# Shaping a minibinder for a Streptomyces SseB domain protein

Our target was an SseB protein N-terminal domain-containing protein from Streptomyces.

Target sequence: MGLTEQIASYREGRGDPARLVGEFRRTTLLVPLTNTDVDVDAERPFVAAGGLMSAVSGGIRWLYAFTDEEALARFACARGEDGREWPYLAMLGARLLDAVVPMSDRPAGVAVNVADGDGSMLFPPVAGIVPDAFAVDVDPGADGGHGAVA

Starting binder: QSRKEKFEKFKKMFDLLYEMYLAAEAGRESPLENTEGLSEEEKFVHRFLSQFSADAAKEFYLFFQNYVMARRNQ

The two are predicted to dock like this:
Amino acid sequence: MGLTEQIASYREGRGDPARLVGEFRRTTLLVPLTNTDVDVDAERPFVAAGGLMSAVSGGIRWLYAFTDEEALARFACARGEDGREWPYLAMLGARLLDAVVPMSDRPAGVAVNVADGDGSMLFPPVAGIVPDAFAVDVDPGADGGHGAVA
Amino acid sequence: QSRKEKFEKFKKMFDLLYEMYLAAEAGRESPLENTEGLSEEEKFVHRFLSQFSADAAKEFYLFFQNYVMARRNQ
Repeated sequence: MGLTEQIASYREGRGDPARLVGEFRRTTLLVPLTNTDVDVDAERPFVAAGGLMSAVSGGIRWLYAFTDEEALARFACARGEDGREWPYLAMLGARLLDAVVPMSDRPAGVAVNVADGDGSMLFPPVAGIVPDAFAVDVDPGADGGHGAVA
Repeated sequence: QSRKEKFEKFKKMFDLLYEMYLAAEAGRESPLENTEGLSEEEKFVHRFLSQFSADAAKEFYLFFQNYVMARRNQ
């Protein structure tokens, strides 16, 4: 069962959050690049001329990710940019969570398929999703900052 | 401290998602439409959240409650 099917199952009350996160980690996602990013991440090693497309909301950097080119195209259309091809990187969700999130200047999560209505999902920077050192819900004093069950 | 402040800001965003859902259910205008008096950071939150349907907003809030808040109450 793929990520979009797991999101749909979760919406219908039949999903398991851990299974949803696991499917995200195994999914290759398209991560759009933009030259309109305000360049807070200009020094990141895999983005030479611009940043990964993101939005800062609630103190969190939300990285945009799409399950396929059609989902990315729907996003571009919703923003009035459907005549533009968007450059992107293809990477595993696990790579986003374990490598890209730690490089952010603030807590970071992933927003998946944001133009797809009920098919969209937010993966927040919390224990069980991102490494504990980068989770907003782990108290650093409870277990030396490594996110053990309290 | 800084961790508590980050979490509270994060939580406020999810509370706003729930308010978006409640407004849509009641047939009221989305709380995102009123940008008067908002800081630039708050305007970015409204712009980001405006991408989501009311039903998606509800499910994001419920995911947050079930996955995050339940763990913090242990």

Nothing here was measured in a lab: every structure and every effect was a computational prediction.

## Round 1

We began with F10N in the binder's first helix and F63I in its third. F10 had rested on target I60, W62 and P124, and F63 on target Y10, P17 and M121. Under these substitutions, predicted binding was far worse, and the start remained the running best. No reliable pose emerged. Lost hydrophobic packing was a likely cause, though neither change could be singled out.

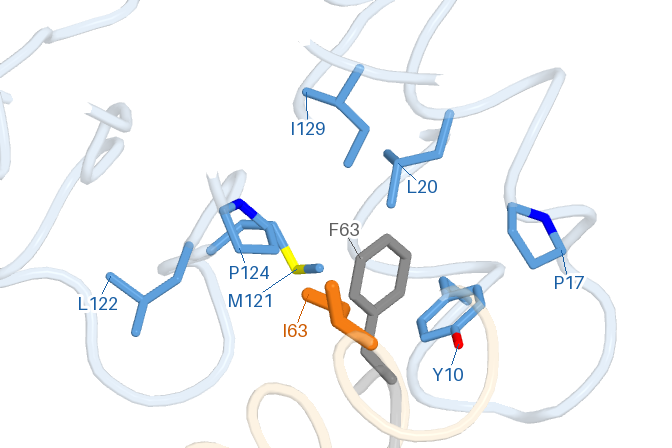
F63I is overlaid on the earlier pose, with the old side chain gray, the new one orange, and target residues including Y10, P17 and M121 blue. Dashes in these pictures mark polar contacts in a single prediction; only those that persist from model to model count as bonds in the text.

## Round 2

Next came E41Q in helix 2 and R71L in helix 3. E41 had grazed target G59, while R71 had hydrogen-bonded to the backbone of target A127. In the model, the pair appeared to weaken binding. The variant's placement was uncertain, but leucine's side chain could not have supplied that hydrogen bond.

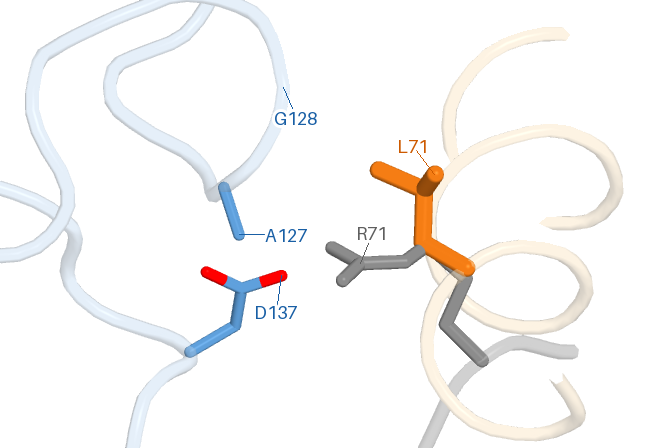
R71L is overlaid on the earlier pose near target A127, G128 and D137.

## Round 3

This round combined R3G, F7Y and M13Y in helix 1 with R72H in helix 3. The arginines had bonded to the target backbone along A135 to V138, F7 had lain on that same loop, and M13 had met target W62. If tested, this variant would be expected to trail the running best. Its contacts were unresolved, though losing the arginines' bonds may have contributed.

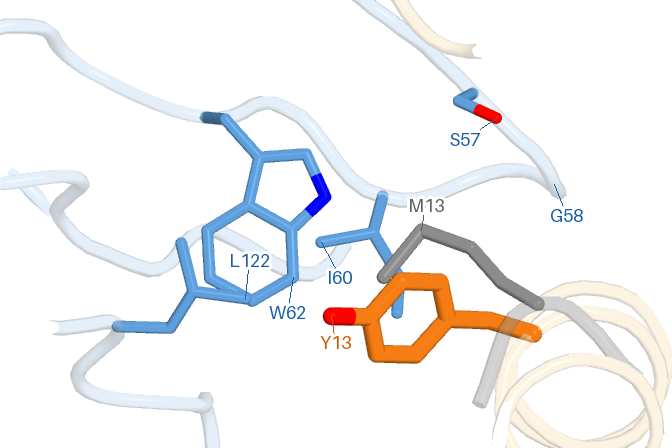
M13Y is shown beside target S57, G58 and W62.

## Round 4

Here the substitutions were F10S, F48Y, F60R and F63R. Alongside the packing we saw for binder F10 and F63, F48 in helix 2 had covered target W62, Y64 and L122, and F60 in helix 3 had covered target S120 to L122. With these changes, computed binding was far worse. No dependable complex formed, plausibly because polar and charged groups now faced a largely greasy surface.

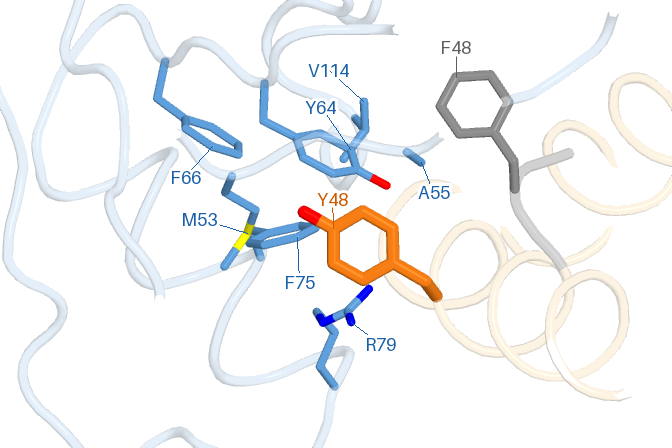
F48Y is overlaid on the earlier pose among target A55, Y64 and V114.

## Round 5

R3I replaced the arginine that bonded to the backbone of target A135 and V138. The modelled binder appeared no better or worse at binding. Isoleucine lay against target V136 and V138 to P140, so new packing may have offset the missing hydrogen bonds. The substitution was not kept.

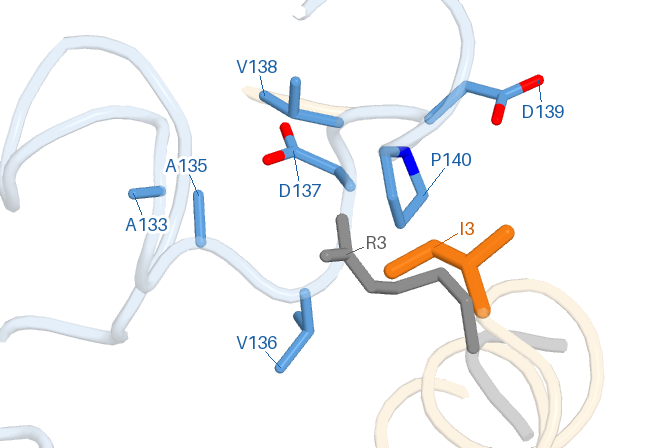
R3I is shown along target V136, V138 and P140.

## Round 6

F63N changed only the ring nestled among target Y10, P17, M121 and I129. In a test, it would be predicted to fall behind the running best. There was no trustworthy pose to inspect, but a small polar amide seemed a poor match for those mostly nonpolar neighbours.

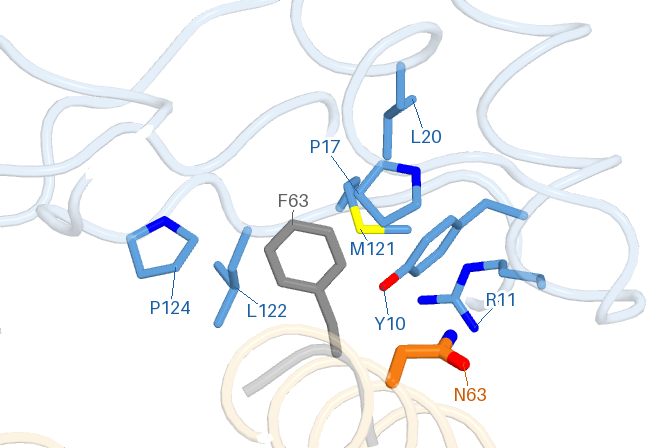
F63N appears among target Y10, P17 and M121.

## Round 7

P31S altered a binder loop residue with no consistent target contact, and E59A shortened a helix 3 side chain resting on target R11. Under this pair, predicted binding was essentially unaffected, and neither was retained. Alanine only brushed target Y10 and R11, suggesting that glutamate had contributed little despite the nearby positive charge.

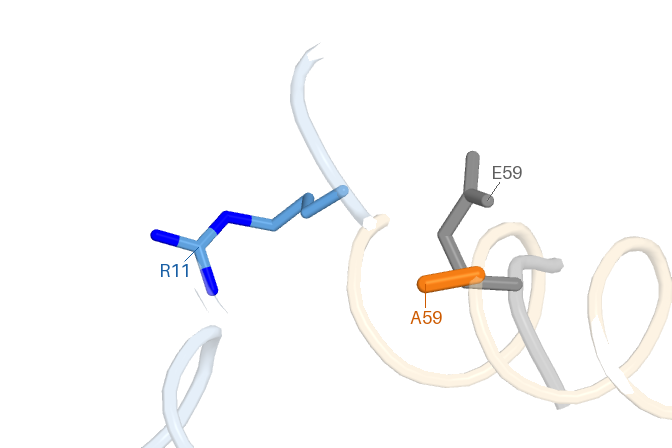
E59A is shown next to target R11.

## Round 8

F63V put valine in place of the ring that met target Y10, P17 and M121. In the model, this appeared to leave the binder worse at binding. Its position could not be settled. Since valine and asparagine both fell short, the site probably needed bulk as well as nonpolar character.

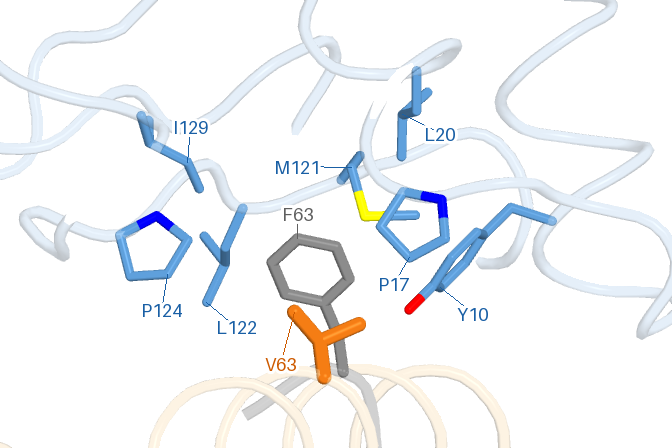
F63V appears with target Y10, P17, M121 and I129.

## Round 9

V45T exchanged a methyl group for a hydroxyl in helix 2, where valine had leaned on target S57. If tested, it would be expected to come out far ahead, and it became the running best.

Threonine kept that packing and hydrogen-bonded to the backbone of target G58, while binder E41 gained a salt bridge to target R106. This substitution stood alone, so we could credit it. The likely explanation was that threonine preserved valine's branched shape while offering a partner to a polar edge of the target.

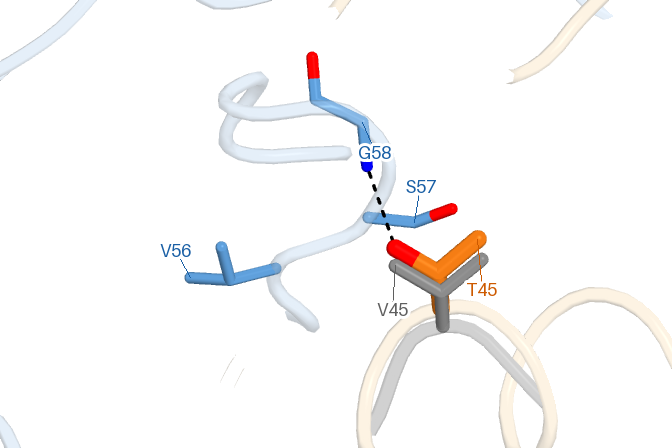
V45T is shown beside target V56, S57 and G58.

## Round 10

K6L replaced a helix 1 lysine that now only skimmed target P107. With leucine there, computed binding was about the same, so lysine stayed. Leucine reached target G59, P107 and V136, but binder R3 lost its packing on V136, perhaps cancelling any benefit.

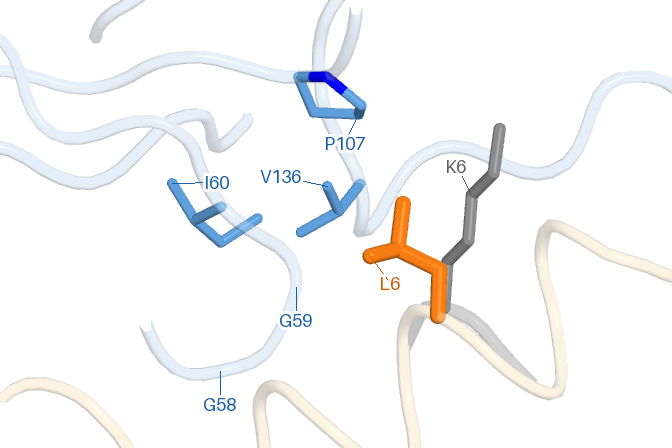
K6L appears with target G59, P107 and V136.

## Round 11

F7Y, F48L, D55N and F63S arrived together. F7 had touched target V136 and D137, F48 the target strands around W62, and F63 the patch around target Y10. D55, in helix 3, had sat near the like-charged target D118. The modelled binder appeared far worse at binding and had no convincing pose. Removing the rings at binder positions 48 and 63 probably outweighed any relief of repulsion.

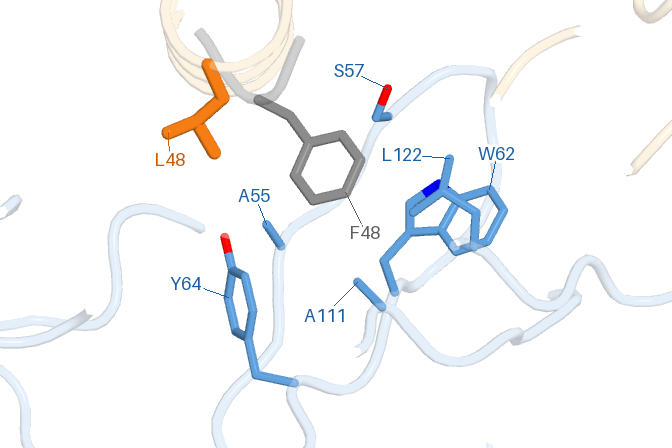
F48L is overlaid on the earlier pose among target W62, Y64 and L122.

## Round 12

Then came Q51Y and F60L. Q51, in helix 2, had bonded to target Y64 and touched V114, while F60 had lain along target S120 to L122. A test would be expected to put this variant level with the running best, and it was set aside. Tyrosine extended to target F75, R79 and A115, and leucine retained target M121 and L122. Binder position 60 apparently did not require a ring.

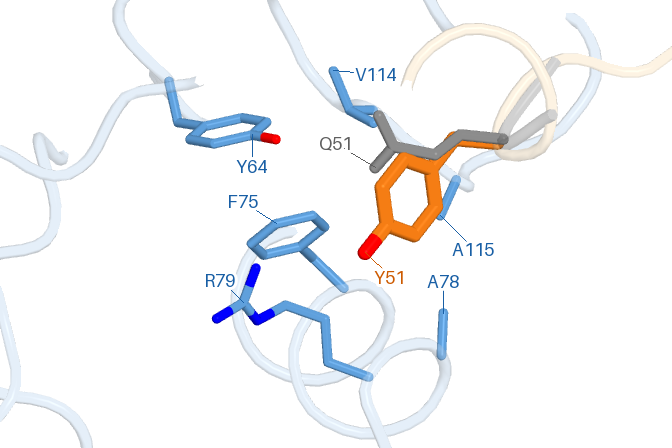
Q51Y is shown near target Y64, F75, R79 and V114.

## Round 13

F10L was paired with F60N. F10 had contacted target G58, I60, P124, V126 and V136, and F60 still lay along target S120 to L122. Under these substitutions, predicted binding was better, and both entered the running best.

Asparagine hydrogen-bonded to the backbone of target S120 and L122, which phenylalanine's side chain could not do. Leucine settled on target W62 and P124, and binder F14 gained packing on target L122 and P124, although binder E41 lost its salt bridge. Satisfying the target backbone while keeping binder position 10 hydrophobic may have explained the gain, but neither change was tried alone.

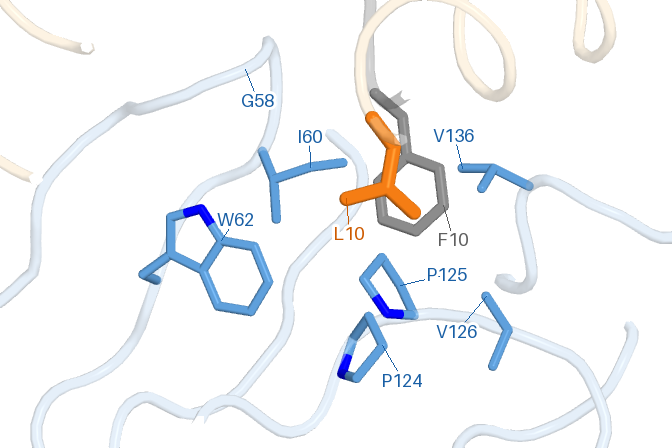
F10L appears among target I60, W62 and P124.

## Round 14

A56G and Y67N both lay in helix 3. A56 had touched target D118, while Y67 had spanned target P17, A18, V21 and I129 and bonded to the backbone of G128. In the model, the pair appeared to reduce binding. Both new residues made only glancing contacts, and binder S53 lost its bond to target D118. Reduced packing or a helix loosened by glycine could have been responsible.

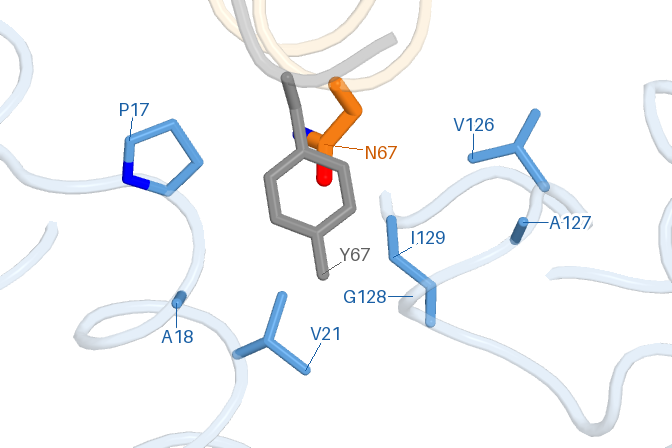
Y67N is shown with target P17, V21, G128 and I129.

## Round 15

K6L returned on the updated binder, whose lysine rested on target P107 and V136. If tested, it would be predicted to tie with the running best, and it was not adopted. Leucine added contact with target G59, while binder T45 lost its bond to target G58, possibly another even trade.

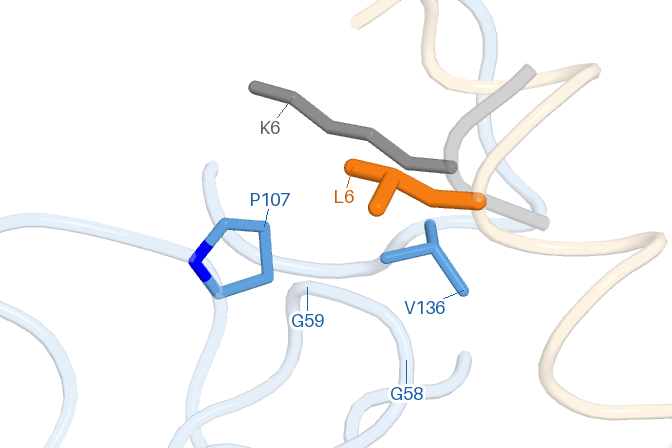
K6L is shown beside target G58, G59, P107 and V136.

## Round 16

This round joined F52I, in the loop before helix 3, with E59L, F63L and R72Y. F52 had touched target S120 and L122, and E59 target R11. F63 had filled the patch around target Y10, L20, V21 and I129, and R72 had grazed target D137. Under this set, modelled binding was far worse.

Binder L59 gained target Y10, but I52 lost target S120, L63 lost target L20, V21 and I129, and Y72 found no lasting partner. The smaller side chain at binder position 63 was a plausible culprit, given its earlier single substitutions.

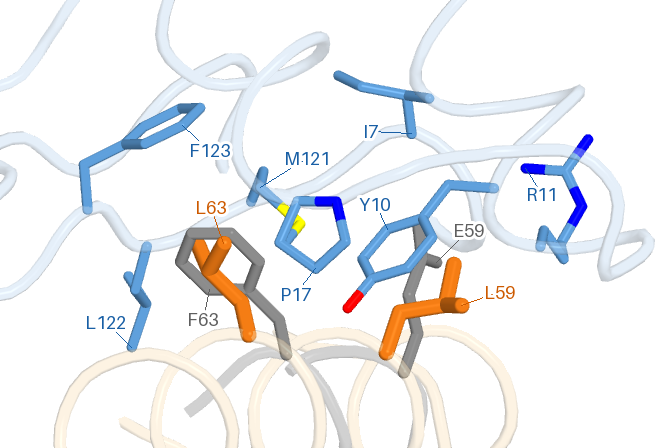
F63L and E59L appear with target Y10, R11, P17 and M121.

## Round 17

K6L, F44E, D55E and E59L were made together. K6 had rested on target P107 and V136, and F44 in helix 2 had brushed target V56. D55 had sat against the negative target D118, and E59 against target R11. In the model, the binder appeared better at binding, and all four were carried forward.

Binder L59 spread across target Y10, R11 and M121, and L6 added target G59, while E44 remained peripheral. Binder E55 still touched target D118 without the close approach of like charges, perhaps because its longer side chain moved the acid away. Binder T45 lost its bond to target G58. Since K6L alone had made little difference, the gain probably involved the other changes, through broader packing or less repulsion.

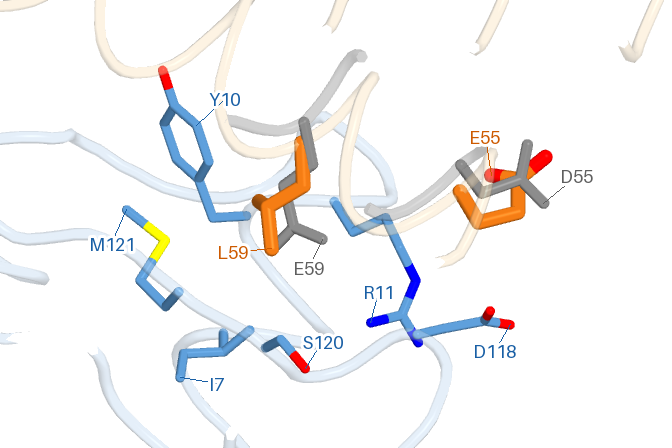
E59L and D55E are shown with target Y10, R11, D118 and M121.

## Round 18

Next were R3K, R47M, Q51F and Y67F. R3 had bonded to the target backbone between D132 and V138, and R47 in helix 2 had lacked a steady partner. Q51 had touched target V114, and Y67 had bonded to target G128. In a test, this variant would be expected to match the running best, which stayed unchanged.

Lysine preserved most of the backbone bonds, and binder F51 reached target A78, R79 and A115. Binder F67 kept its packing without the hydrogen bond, suggesting that the ring mattered more than the hydroxyl.

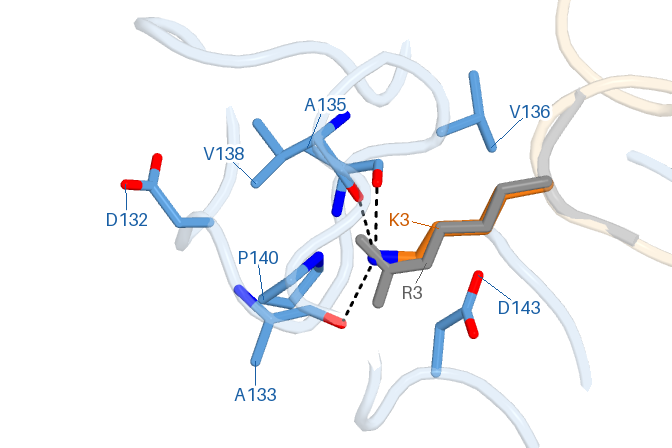
R3K appears along target D132, A133, A135 and V138.

## Round 19

R3M, E41L, E55H and N66L touched all three helices. R3 had bonded to the target loop around A135, and N66 to target Y10. E41 had met target G58, and E55 target D118. Under these substitutions, predicted binding was far worse, and they were dropped. Lost hydrogen bonds may have mattered, but without a credible pose the cause stayed open.

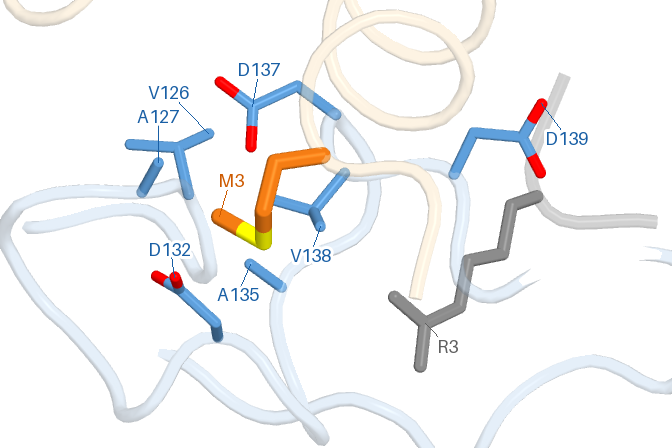
R3M is overlaid on the earlier pose near target D132, A135 and V138.

## What the predictions favored

The best design overall came from round 17. It carried K6L, F10L, F44E, V45T, D55E, E59L and F60N, and was predicted to bind far better than the start, with a confidently modelled interface.

Final binder: QSRKELFEKLKKMFDLLYEMYLAAEAGRESPLENTEGLSEEEKETHRFLSQFSAEAAKLNYLFFQNYVMARRNQ

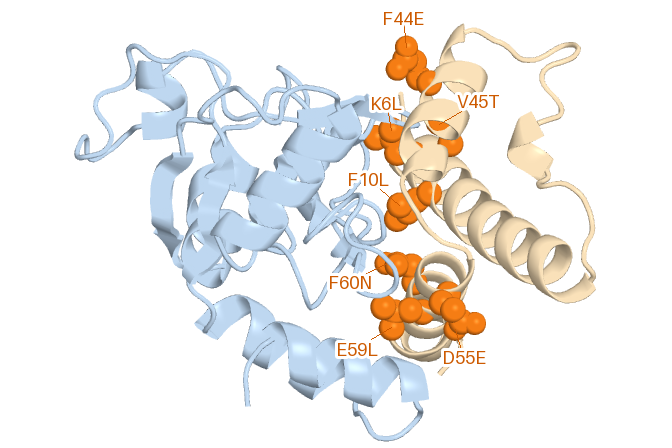
The whole final complex is shown with the target pale blue, the binder pale orange, and side chains that differ from the start as orange spheres.

So what did this target want? The predictions favored a hydrophobic core, with binder F63 and an aromatic residue at position 67 covering the patch around target P17, V21 and I129. Binder F48 covered target W62, Y64 and L122, and leucine served at binder position 10, although neither position was varied alone.

Around that core, they favored small, neutral hydrogen-bonding side chains. Threonine at binder position 45 gave the clearest single gain and ended up bonded to target S57. Asparagine at binder position 60 met the backbone of target S120 and L122. As part of a combination, binder L59 suited target Y10 and R11, and binder E55 sat more comfortably beside target D118. Binder positions 3, 6 and 51 allowed some variety.

What the predictions argued against was replacing binder F63, since every variant that did so fell behind. They also disfavored combinations that put small polar residues at binder positions 10 or 67, or removed hydrogen bonds at the rim with no evident packing to take their place.